Nanobody swaps against bacterial alternative oxidase

Target, bacterial alternative oxidase: MTITALPTAPARHAGPPKLFPHELRAAQADTLAAPRLRYGLMARLLFNQMDLVYGRERTFVKFTMLEFIARVPYQAWERVGYHALSRRRRSSDLARRVHDRIVETREEQDNEQWHLLILQDIVQREGHRQSFLLHRLAPWLVAFVYYHVSWLLFVLRPEWSYRLNADFEDHAEHEYMEFVAEHPEFEEVAAPPTYAAEYGRYRSLADLLRQIGHDERVHKIDSLVHMGNPRFHEA

Starting nanobody, numbered sequentially along the chain: DVQLQESGGGLVQAGGSLRLSCAASGSVDDFFVMGWWRQAPGKEREFVARILRSGRTRLADSVKGRFTISIDSAENTLALQMNRLKPEDTAVYYCFASNADSYWGQGTQVTVSS

All structures and binding effects here are computed predictions, not measurements.

Mutant 1. With Val33Ala in CDR1 and Asn99Asp in CDR3, the target is predicted to be engaged far worse than by the reference (the best design so far, here the start). Val33 rests against target Ala181, while Asn99 only grazes target Gln28, Leu32 and Ala181. The mutant has no reliable pose, and the two swaps cannot be separated here.

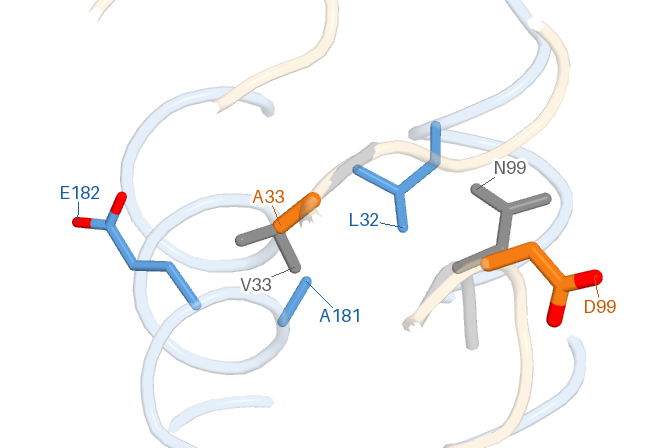
Val33Ala and Asn99Asp overlaid on the reference pose near target Leu32, Ala181 and Glu182, with old side chains gray, new ones orange and target residues blue. Throughout, dashed lines are the polar contacts of just the one model drawn; a bond that most other predictions lack is treated as absent in the text.

Mutant 2. Predicted effect on affinity, Phe96Trp in CDR3: strongly detrimental. Phe96 lies against target Pro184, a favorable pairing of aromatic and proline rings. No convincing pose emerges with tryptophan, whose larger ring may not fit the space.

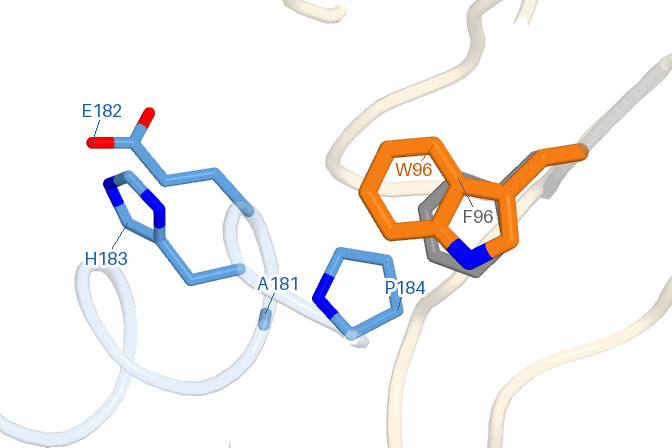
Phe96Trp overlaid on the reference pose, with target Ala181, Glu182, His183 and Pro184.

Mutant 3. Provided Arg50Tyr in CDR2 and Ser102Asp in CDR3 are present, the binder's hold is expected to loosen sharply. Arg50 forms salt bridges with target Glu57 and Glu182, which neutral tyrosine cannot reproduce. Ser102 merely brushes target Pro184. The mutant's placement is uncertain; the lost charge is a plausible cause, but neither swap is isolated.

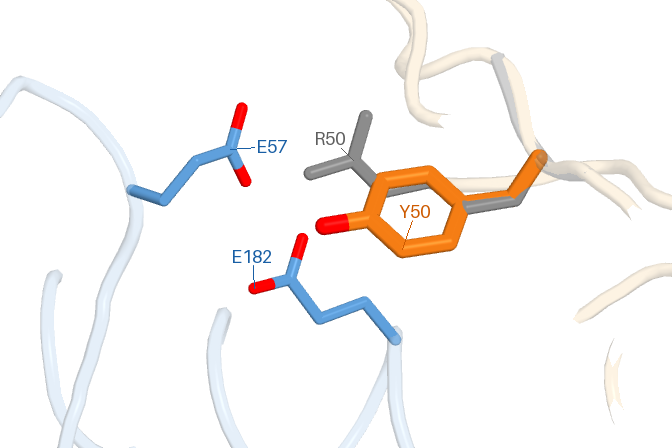
Arg50Tyr overlaid on the reference pose, with target Glu57 and Glu182.

Mutant 4. If Ser98Glu is made in CDR3, predicted binding is much poorer. Ser98 has only slight contact with target Ala181, and the mutant finds no dependable pose. Glutamate may be too long here, or repelled by the acidic helix carrying target Glu178 and Glu182.

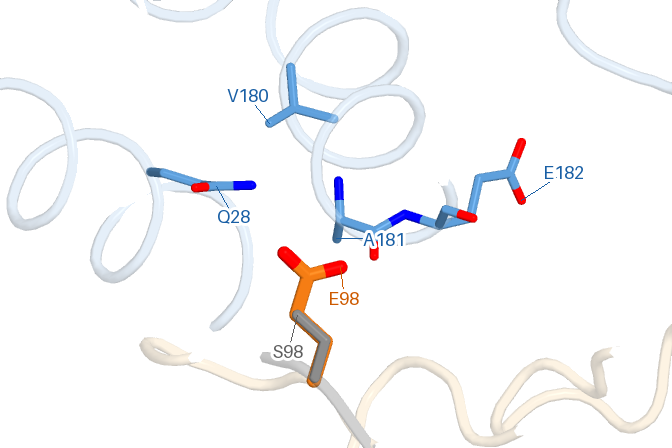
Ser98Glu overlaid on the reference pose, with target Gln28, Val180, Ala181 and Glu182.

Mutant 5. With Asn99Asp alone, modelled engagement is far weaker than the reference's, again without a reliable pose. This swap is therefore enough to account for mutant 1. Asparagine's faint contacts explain little, but aspartate is nearly the same shape, suggesting that negative charge is unwelcome near target Leu32 and Ala181.

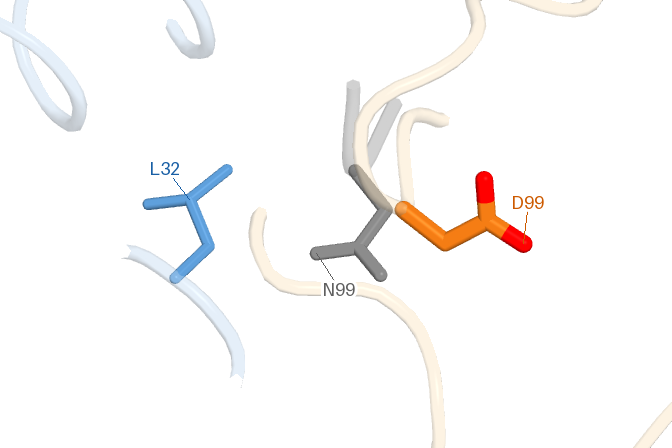
Asn99Asp overlaid on the reference pose, with target Leu32.

Mutant 6. Expected effect on affinity, Arg56Asp and Arg58Tyr in CDR2: strongly beneficial. Binder Arg56 sits close to two like charges, target Arg56 and Arg58, whereas the new Asp56 forms a salt bridge with target Arg56. Tyr58 packs against target Glu57, as the old arginine does. Binder Phe32 and Arg50 gain packing on target Glu182, and Phe32 leaves target Leu32 and Ala181. Turning repulsion into attraction probably helps, though the swaps come together. Both carry forward as the new reference.

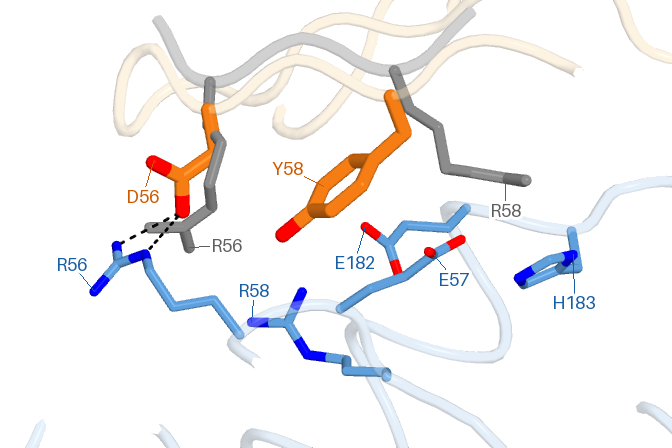
Arg56Asp and Arg58Tyr, with target Arg56, Glu57, Arg58, Glu182 and His183.

Mutant 7. Provided Phe32Tyr in CDR1 and Leu52Ala in CDR2 are present, the modelled hold slackens greatly. Phe32 covers target Glu178 and Glu182, and Leu52 also leans on Glu182. The mutant cannot be placed with confidence. The added hydroxyl may crowd the helix, or alanine may leave a gap.

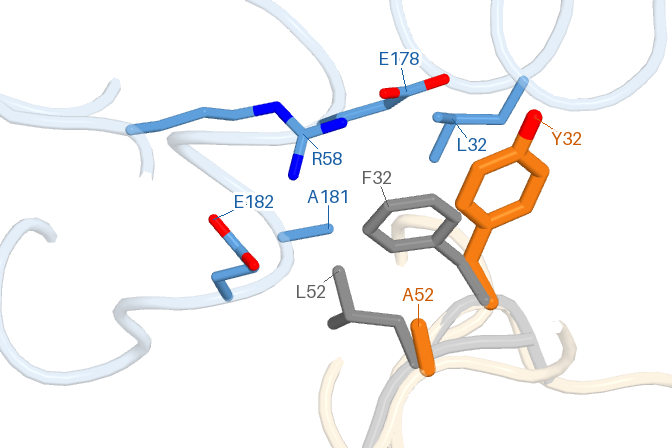
Phe32Tyr and Leu52Ala overlaid on the reference pose, with target Leu32, Arg58, Glu178, Ala181 and Glu182.

Mutant 8. If Val33Ala is made alone, binding is predicted to be better. Position 33 trades target Ala181 for Glu182, while binder Phe32 does the reverse. Framework Arg45 gains a salt bridge with target Glu188, and binder Ala100 a backbone hydrogen bond to target Arg210, though framework Trp37 loses target Pro184. The smaller side chain may let the binder settle differently. A swap from an unfavorable pair, mutant 1, thus helps on this background and joins the reference.

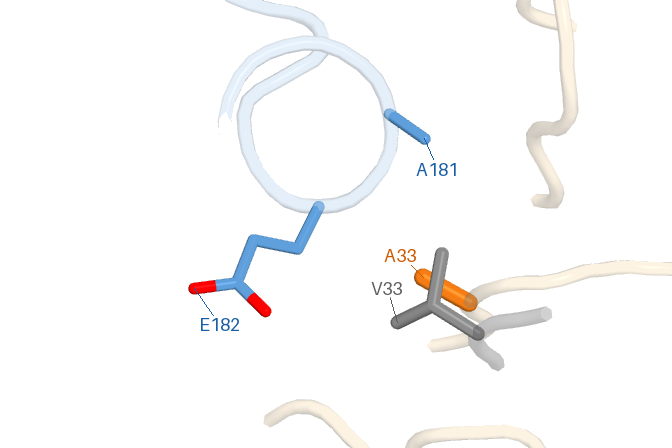
Val33Ala, with target Ala181 and Glu182.

Mutant 9. With Arg53Tyr and Tyr58Ser in CDR2, the target is expected to be engaged much less well. Arg53 hydrogen-bonds to the backbone of target Leu32, and Tyr58 covers target Glu57. No trustworthy pose results. Tyrosine may miss that backbone bond and serine offers little packing surface, so either could be responsible.

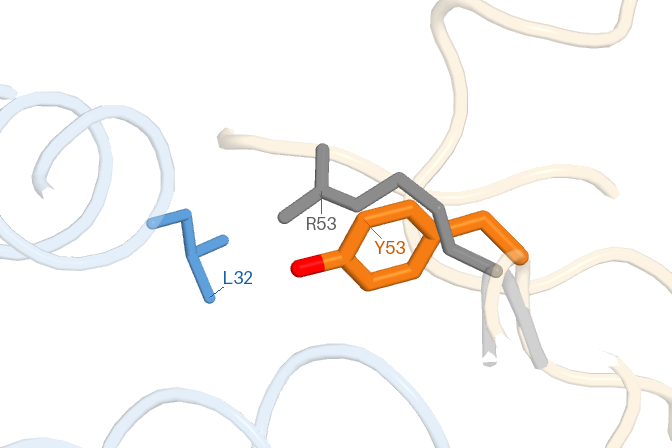
Arg53Tyr overlaid on the reference pose, with target Leu32.

Mutant 10. Computed effect on affinity, Asp56Arg: strongly detrimental. Restoring arginine removes the acidic partner of target Arg56, and the pose becomes uncertain. Since Tyr58 is retained, position 56 matters in its own right, most likely through charge.

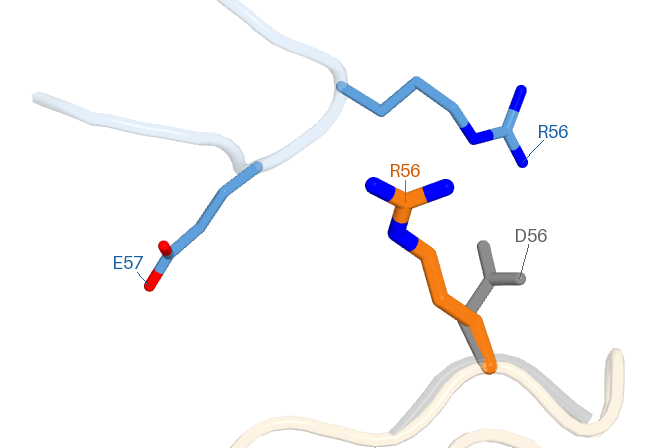
Asp56Arg overlaid on the reference pose, with target Arg56 and Glu57.

Mutant 11. Provided Asn99Val and Ala100Val are present in CDR3, the predicted hold loosens considerably. Val99 makes the same glancing contacts as asparagine. Val100 keeps alanine's packing on target Gln28 and Ala29 and adds Arg25, but loses the backbone hydrogen bond to target Arg210. Branched side chains may displace the loop, at a cost the extra packing does not repay.

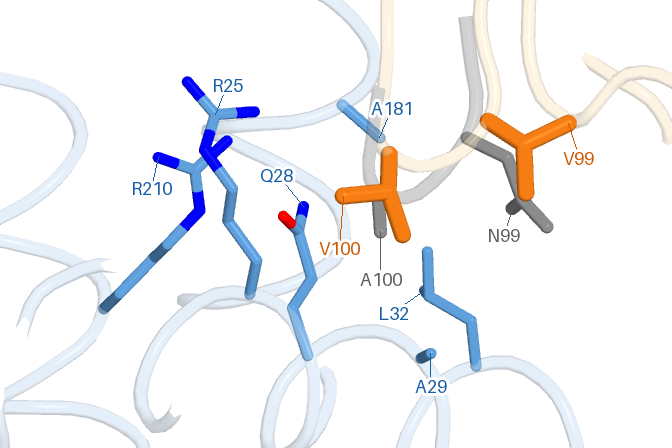
Asn99Val and Ala100Val, with target Arg25, Gln28, Ala29, Leu32, Ala181 and Arg210.

Mutant 12. If Tyr58Lys is made, modelled binding is far poorer, with no settled pose. Lysine might seem a natural partner for target Glu57, but it gives up the ring that packs there and brings positive charge near target Arg56 and Arg58. A broad, neutral side chain appears to suit this spot better.

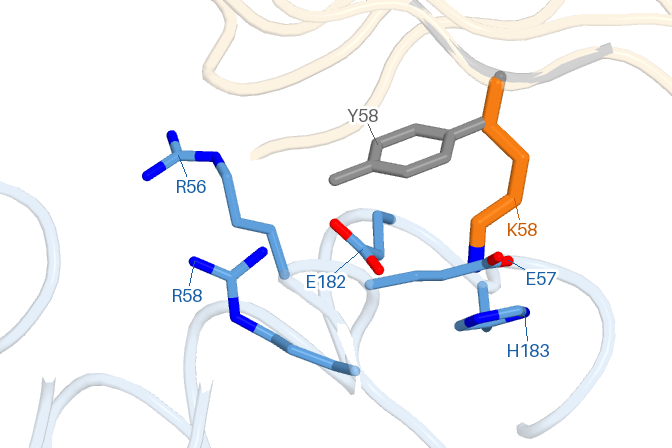
Tyr58Lys overlaid on the reference pose, with target Arg56, Glu57, Arg58, Glu182 and His183.

Mutant 13. With Asp101Phe in CDR3, predicted engagement falls far below the reference's. Asp101 forms a salt bridge with target Arg25, and the mutant lacks a credible pose. Losing that charge pair, adding a bulky ring, or both may be the reason.

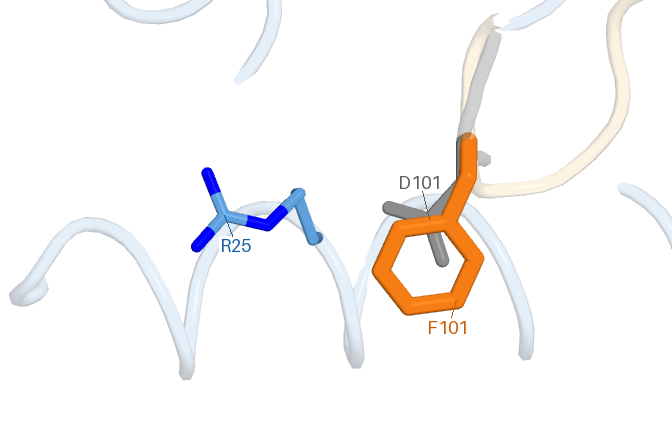
Asp101Phe overlaid on the reference pose, with target Arg25.

Mutant 14. Predicted effect on affinity, Arg50Met and Tyr58His: strongly detrimental. Methionine keeps much of arginine's length but cannot form its salt bridges with target Glu57 and Glu182, and histidine offers Glu57 a smaller ring. The pose is unresolved. As in mutant 3, losing Arg50 is suspect, but a second swap clouds the reading.

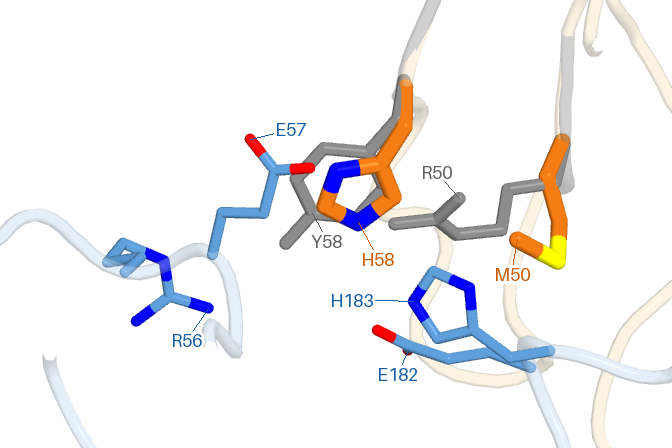
Arg50Met and Tyr58His overlaid on the reference pose, with target Arg56, Glu57, Glu182 and His183.

Mutant 15. Provided Asp56Glu is present, the binder's hold is expected to tighten. The salt bridge with target Arg56 persists, while binder Ala33 loses its packing on target Glu182. These contacts do not explain the gain, though the longer side chain may reach its partner more comfortably. Glu56 enters the reference.

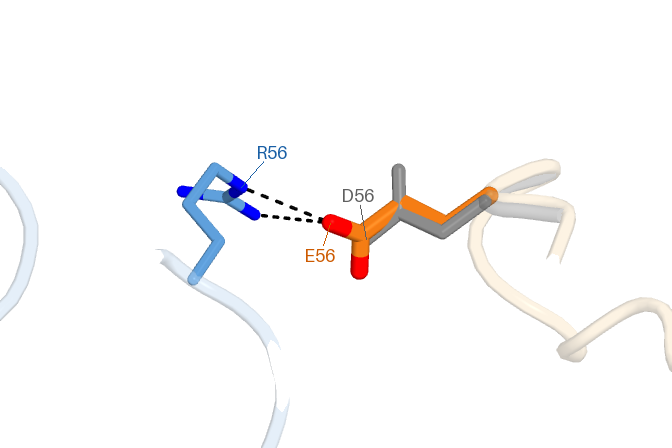
Asp56Glu, with target Arg56.

Mutant 16. If Phe32Pro and Asp101Glu are made, computed binding is much poorer. Phe32 spans target Leu32, Glu178, Ala181 and Glu182, whereas proline reaches only Leu32. Glu101 still pairs with target Arg25, but the bridge from binder Arg50 to target Glu182 and the bond from binder Ala100 to target Arg210 disappear. Binder Ala33, Trp37 and Glu56 gain some packing. The missing ring is a plausible cause, though neither swap is isolated.

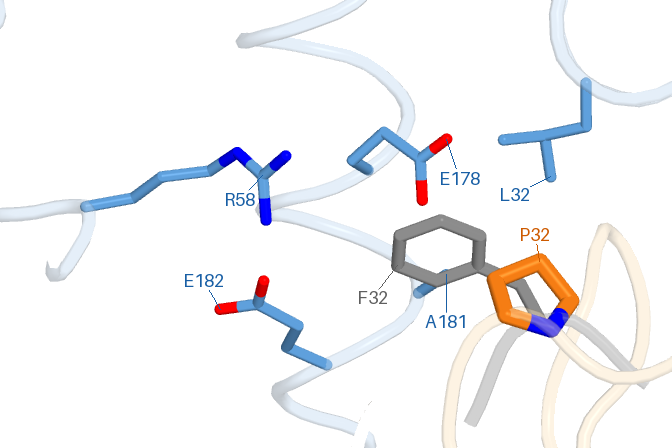
Phe32Pro, with target Leu32, Arg58, Glu178, Ala181 and Glu182.

The best design is mutant 15, carrying Val33Ala, Arg56Glu and Arg58Tyr. It has a confidently modelled interface and is predicted to bind far better than the start.

Final nanobody: DVQLQESGGGLVQAGGSLRLSCAASGSVDDFFAMGWWRQAPGKEREFVARILRSGETYLADSVKGRFTISIDSAENTLALQMNRLKPEDTAVYYCFASNADSYWGQGTQVTVSS

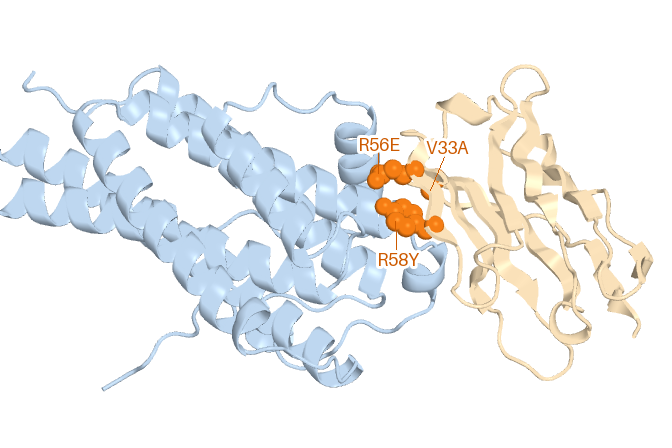
The final complex, with the target pale blue, the binder pale orange and side chains that differ from the start as orange spheres.

The predictions favor matched charges: an acid at binder position 56, preferably glutamate, facing target Arg56; Arg50 bridging target Glu57 and Glu182; and Asp101 facing target Arg25. Binder aromatics supply much of the packing, with Phe32 across target Leu32 and the Glu178 to Glu182 stretch, Tyr58 on Glu57, Phe96 and Trp104 on Pro184, and Trp37 on Glu185. Binder Leu52 adds packing on target Glu182, and Arg53 bonds to the backbone of target Leu32.

Compact residues appear to suit the remaining binder positions: alanine at 33, Ser98 hydrogen-bonding to the backbone of target Ala181, Asn99 against target Leu32, and Ala100 against target Gln28 and Ala29 with its backbone bonded to target Arg210. The predictions argue against arginine at 56, lysine at 58, glutamate at 98, aspartate at 99, tryptophan at 96 and phenylalanine at 101. Replacing binder Phe32, Arg50, Leu52, Arg53 or Ala100 also looks unfavorable, though that evidence comes only from paired swaps.